User: The target is the periplasmic hemin-binding protein of Enterobacteriaceae.

Target sequence: MLFILSHGGMNTLVAGQHTAADGAIRAAGLQNAMQGFDHYRAMSQEGVAASQADLVVISADGLKGMGGEAGLWKLPGLAQTPAGRHKQLLTIDDMALLGFGPRTPQAIIALRNKAEQLP

Starting minibinder: SRRIDRLYKKAEKNYKRFWRRIERIAKKAGGPSEKASKLIIKVLAAMDKQAAENAKIQKKLQKELQ

Advisor: Everything said here about structures and binding comes from computed predictions, not measurements.

User: The binder's Asp48, in helix 2, touches target Thr19 and hydrogen-bonds to the backbone of Ala20. Does Asp48Asn make it a weaker binder?

Advisor: Yes, it is predicted to be weaker, and the variant has no reliable placement on the target. Asparagine is similar in size but neutral, so the backbone bond probably depends on a charged acceptor.

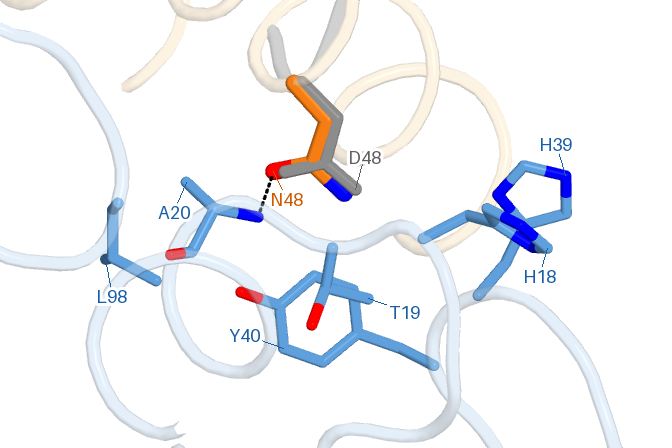
Asp48Asn near target Thr19, Ala20 and Tyr40, with the old side chain gray, the new one orange and target residues blue. Throughout, dashed lines are the polar contacts of just the one model drawn; some don't hold up in repeat predictions, and the text doesn't count them.

User: I'm thinking about Ser37Asp in helix 2, where the serine hydrogen-bonds to target Asn11. Is it worth it?

Advisor: Probably, since a gain in binding is predicted. Asp37 keeps the bond and also rests against Asn11, while binder Tyr15 picks up target Gly99. A carboxylate may suit the asparagine's amide better than a short hydroxyl does. This variant becomes the incumbent, the best design so far and the base for further edits.

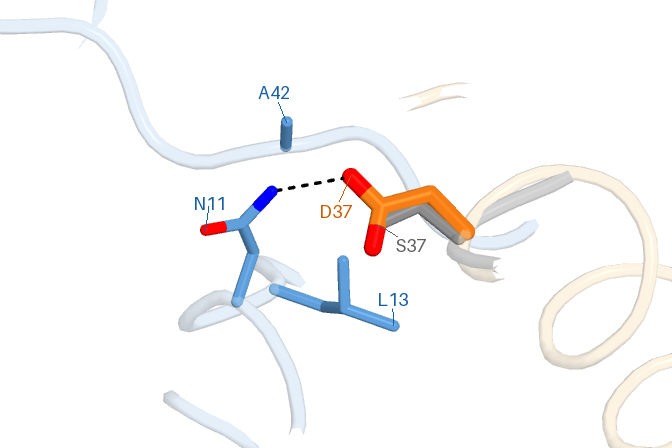
Ser37Asp beside target Asn11, Leu13 and Ala42.

User: Take Tyr8Ile, Tyr15Arg, Trp19Gln and Gly31Gln together. In helix 1, Tyr8 touches target Phe100, Gly101 and Pro102; Tyr15 lies against Asp94, Met95, Leu98 and Gly99 and bonds to Asp94's backbone; and Trp19 covers Leu5 and His7. Gly31, in the loop, grazes target Gly9. What happens to binding?

Advisor: Decline, and a large one is predicted, with no dependable model of the complex. Stripping aromatic rings from a largely nonpolar surface is a plausible cause, but no single edit can be blamed.

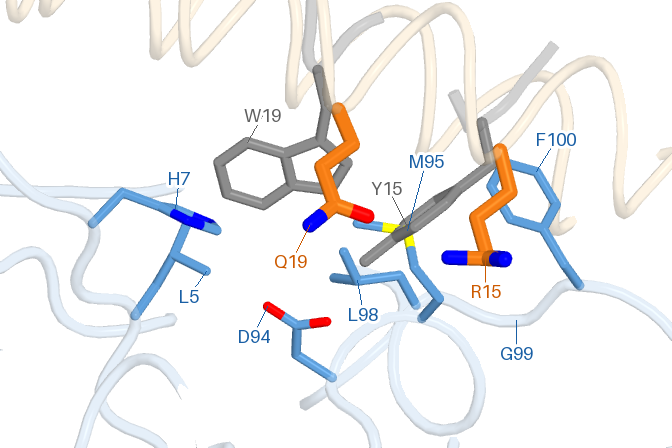
Tyr15Arg and Trp19Gln with target Leu5, His7, Asp94, Met95 and Leu98.

User: Ile40, in helix 2, sits against target Met10. Does Ile40Asp cost us any binding?

Advisor: Yes, a heavy loss is predicted, and the binder's position becomes uncertain. The edit probably removes a hydrophobic contact and forces a charge against the methionine, away from water.

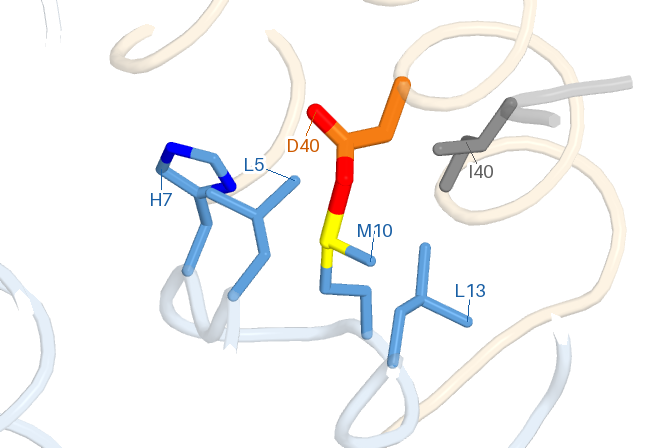
Ile40Asp among target Leu5, His7, Met10 and Leu13.

User: Glu23, in helix 1, hydrogen-bonds to target His7. Should I expect Glu23Met to boost binding?

Advisor: No, expect about the same. Met23 leans on His7 without the bond, and binder Tyr15 loses Gly99. Nonpolar contact may make up for the polar one. The incumbent keeps Glu23.

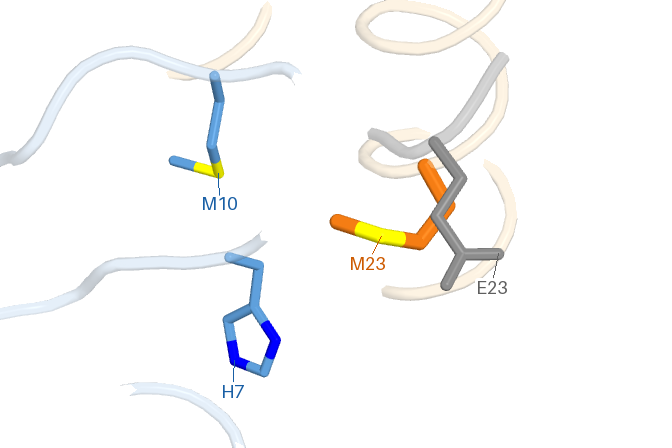
Glu23Met next to target His7 and Met10.

User: Ala45, in helix 2, touches target His39. Does Ala45Ile weaken the binder?

Advisor: No, it is predicted to strengthen it. Ile45 still meets His39, and binder Asp48 now touches and hydrogen-bonds to target Tyr40. Isoleucine's shape may fit the histidine ring better and settle this stretch of helix. The edit is carried forward.

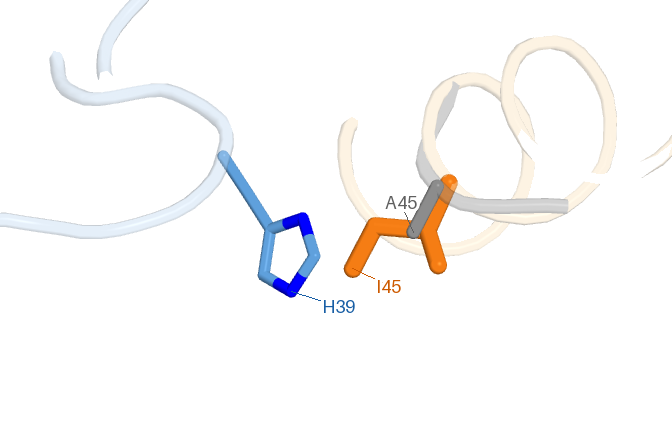
Ala45Ile against target His39.

User: Is Leu7Val worth making? That leucine, in helix 1, contacts target Phe100.

Advisor: Probably not, as binding is predicted to fall. Val7 makes no lasting contact with the target, apparently being too short to reach the ring. Leu7 stays.

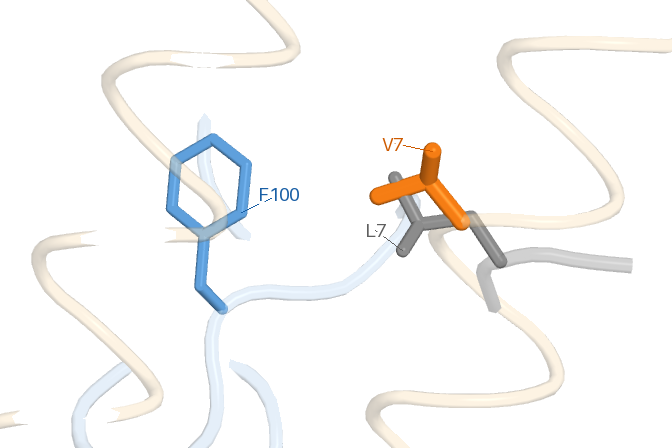
Leu7Val near target Phe100.

User: Ala26, in helix 1, rests on target Gly9. Describe the binding consequence of Ala26Ile.

Advisor: Improvement, according to the prediction. Ile26 reaches target His7 and Met10 as well as Gly9. Glycine's lack of a side chain probably leaves room that the larger hydrophobic residue fills. This is the new incumbent.

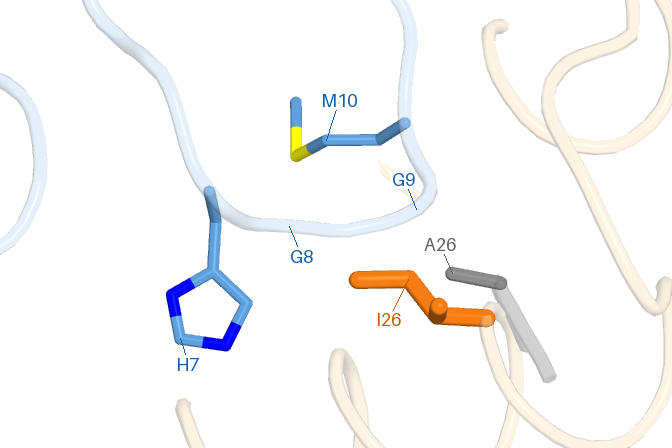
Ala26Ile along the target loop from His7 to Met10.

User: Does Tyr15Phe cost anything? The tyrosine bonds to the backbone of target Asp94 and lies against Asp94, Met95, Leu98 and Gly99.

Advisor: No, predicted binding holds. Phe15 loses the hydrogen bond but touches the same residues, which suggests the ring matters more than the hydroxyl. The incumbent is unchanged.

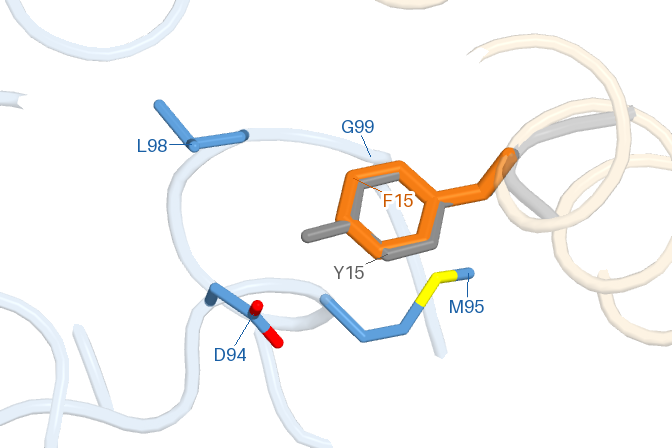
Tyr15Phe with target Asp94, Met95, Leu98 and Gly99.

User: Glu12, in helix 1, touches target Met95. Should Glu12Leu boost binding?

Advisor: No real change is expected. Leu12 also touches Met95. Elsewhere, binder Met47 gains target Leu98, while binder Asp48 loses its contact and bond with Tyr40. These shifts may cancel, and the edit is not kept.

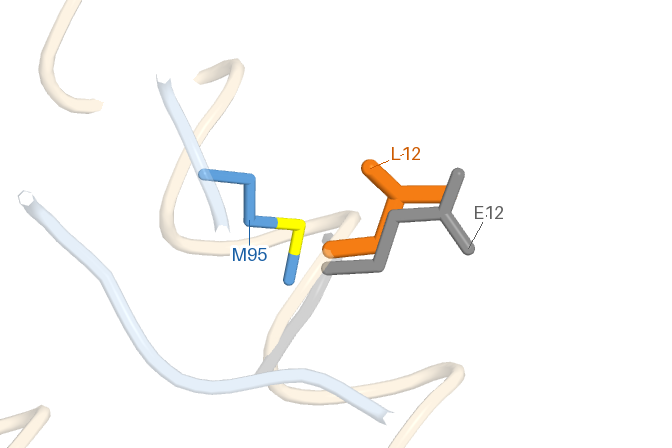
Glu12Leu beside target Met95.

User: Back at Ile45, which lies against target His39, does Ile45Leu make a weaker binder?

Advisor: Yes, weaker in the prediction. Leu45 still touches His39, so the contacts don't explain the drop. Since isoleucine outdoes both alanine and leucine, its branching near the backbone may matter more than bulk. Ile45 stays.

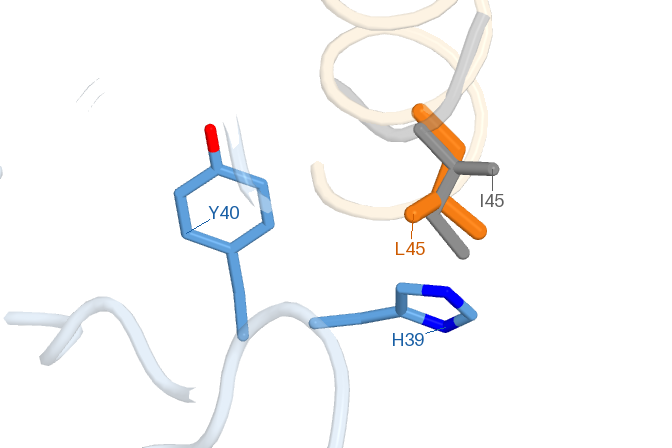
Ile45Leu near target His39 and Tyr40.

User: Asp48 now touches target Thr19 and Tyr40, and hydrogen-bonds to Tyr40 and the Ala20 backbone. Would Asp48Ser be worth it?

Advisor: Probably not: binding is predicted to fall sharply, and no trustworthy arrangement of the complex emerges. Serine is shorter and, like asparagine, uncharged. Both results point to the carboxylate as an anchor.

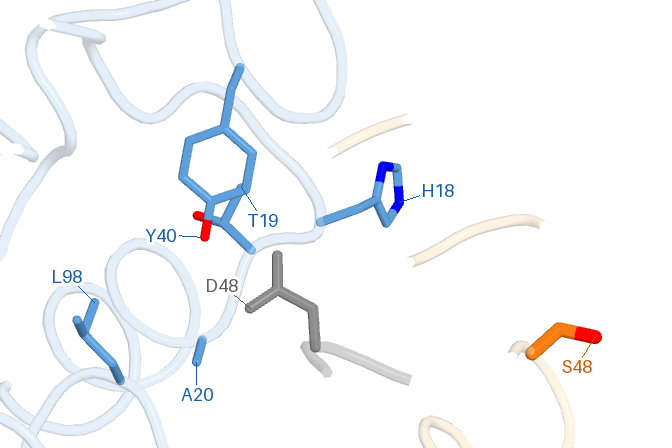
Asp48Ser laid onto the earlier design's pose, near target Thr19, Ala20 and Tyr40.

User: Gln58, in helix 2, touches target Phe100. What is the effect of Gln58Tyr on binding?

Advisor: None, or nearly so, is predicted. Tyr58 meets Phe100, but binder Leu7 loses that contact, so one may simply displace the other. The incumbent stands.

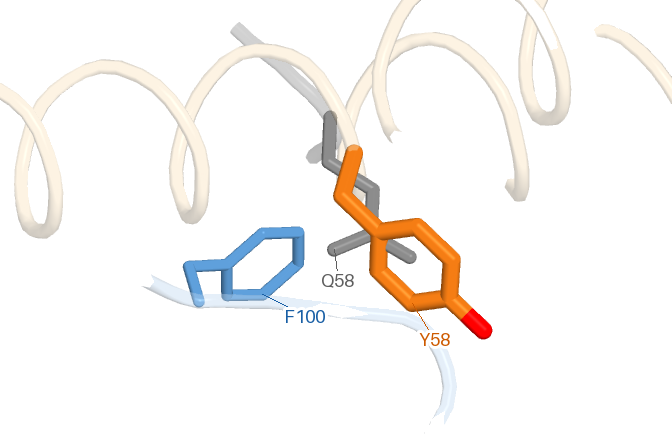
Gln58Tyr beside target Phe100.

User: Leu44, in helix 2, sits on the target's strand residues Leu5 and Tyr40. Does Leu44Phe cost us binding?

Advisor: No cost is predicted, and no gain. Phe44 keeps those contacts, and both it and binder Ile41 reach target Leu13. The patch seems to accept a ring but to be adequately filled by leucine, which stays.

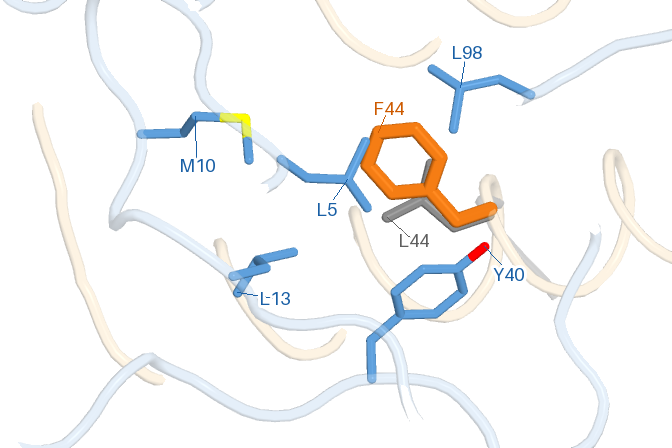
Leu44Phe among target Leu5, Leu13 and Tyr40.

User: Ala55, in helix 2, also touches target Phe100. Should I expect a boost from Ala55Met?

Advisor: No, expect little change. Met55 touches Phe100 and nothing new, so its extra length probably goes unused. It is not adopted.

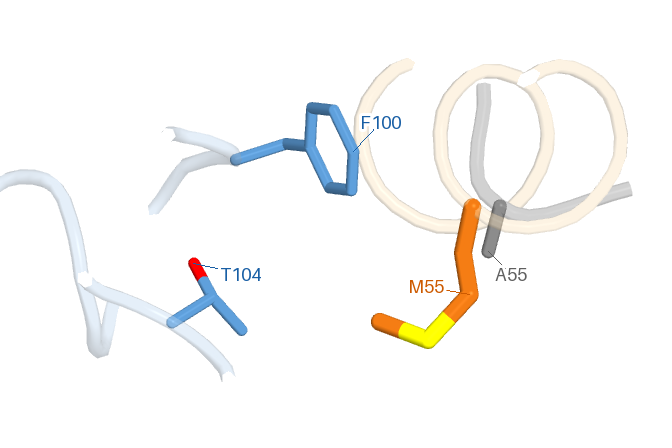
Ala55Met near target Phe100 and Thr104.

User: Now combine Lys10Arg, Glu23Asp, Ala51Val and Gln58Tyr. In helix 1, Lys10 has no stable target contact and Glu23 only brushes target His7. In helix 2, Ala51 touches target Gly99 and Gln58 touches Phe100. Is this a weaker binder?

Advisor: No, a stronger one is predicted, and it becomes the incumbent with all four edits. Asp23 hydrogen-bonds to His7, Val51 adds target Ala20 to Gly99, Tyr58 meets Phe100, and Arg10 stays off the target. Binder Tyr15 loses its backbone bond and Ile26 loses His7. The new bond and valine's fuller fit are plausible contributors, but neither is tested alone, and Gln58Tyr by itself is neutral.

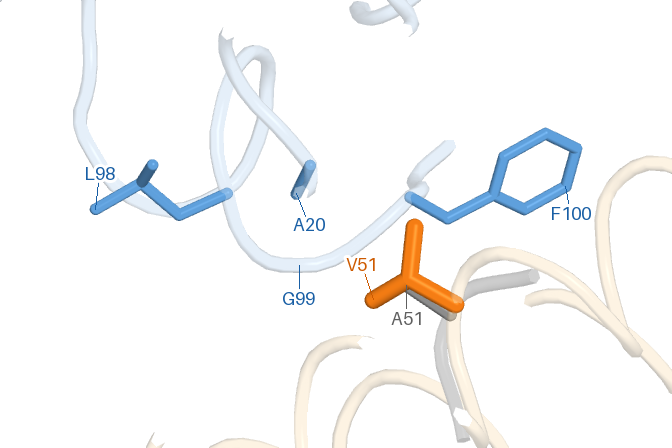
Ala51Val with target Ala20, Leu98, Gly99 and Phe100.

User: What about Leu7Asn, Glu12Asp, Asp37Glu and Tyr58Ala together? Leu7 and Tyr58 touch target Phe100, Glu12 skims Met95, and Asp37 touches and bonds to Asn11. Is it worth it?

Advisor: Probably not; a fall in binding is predicted. Asn7 only grazes Phe100, Ala58 still touches it, and Asp12 skims Met95. Glu37 keeps the Asn11 bond but leans on target Leu13 instead, and binder Tyr15 regains its backbone bond. Thinner cover on Phe100 would fit the Leu7Val result, though the edits cannot be separated. None is kept.

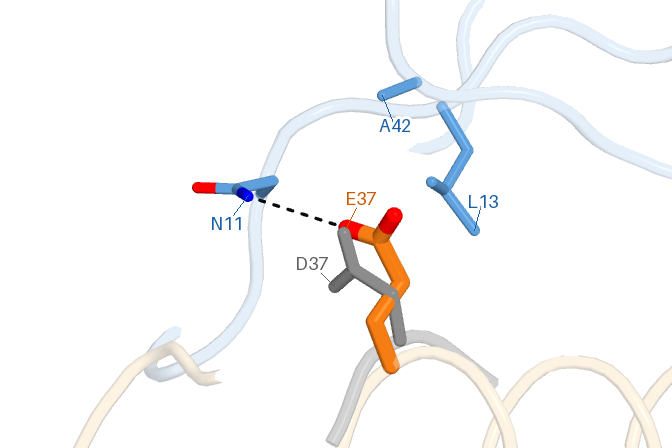
Asp37Glu near target Asn11, Leu13 and Ala42.

User: In this incumbent, Tyr15 touches target Asp94, Met95, Leu98 and Gly99 without a hydrogen bond. Give me a verdict on what Tyr15Phe does to binding here.

Advisor: Nothing, as far as the prediction can tell. Phe15 keeps the same contacts, again suggesting that the hydroxyl is dispensable. Tyr15 stays.

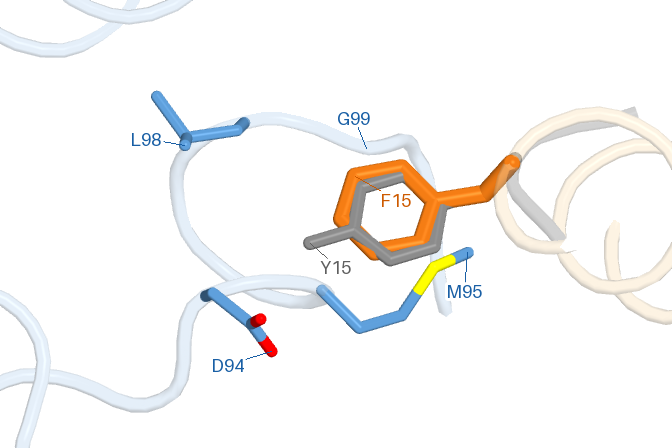
Tyr15Phe against target Asp94, Met95, Leu98 and Gly99.

User: Which design is best overall?

Advisor: The incumbent carrying Lys10Arg, Glu23Asp, Ala26Ile, Ser37Asp, Ala45Ile, Ala51Val and Gln58Tyr. It is predicted to bind far better than the start, with a confidently modelled interface.

Its sequence: SRRIDRLYKRAEKNYKRFWRRIDRIIKKAGGPSEKADKLIIKVLIAMDKQVAENAKIYKKLQKELQ

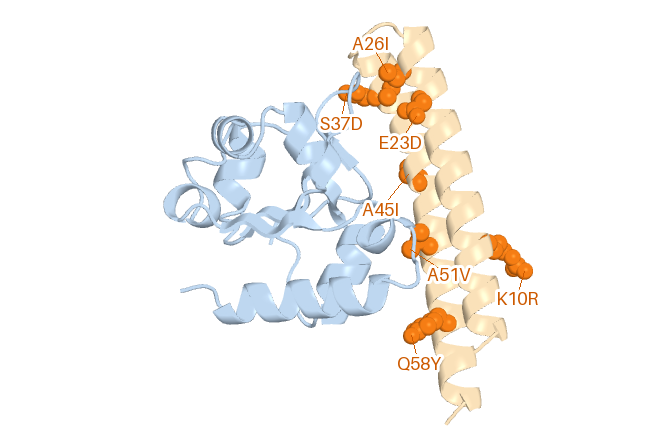
The final complex, with the target pale blue, the binder pale orange and side chains that differ from the start as orange spheres.

User: So what does this target want from a binder?

Advisor: The predictions favor a broad hydrophobic face with well-placed carboxylates. Binder Asp48 appears to anchor it through the target's Ala20 backbone and Tyr40, and aspartate beats serine at position 37, opposite target Asn11. The target's Gly9 and Met10 favor isoleucine at binder positions 26 and 40, and His39 favors it at 45. Binder Leu7 supplies the reach to target Phe100.

Aromatic rings at binder positions 8, 15 and 19 look worth keeping, though they are only removed as a group, and tyrosine or phenylalanine serves at 15. Leucine or phenylalanine covers target Leu5 and Tyr40 from position 44. Asp23 and Val51 are supported only in combination, and single edits at 12, 23, 55 and 58 change little.

The predictions argue against neutralizing Asp48, putting a charge at 40, shortening Leu7 or swapping Ile45 for leucine. Extra bulk is favored only where it appears to fit a gap.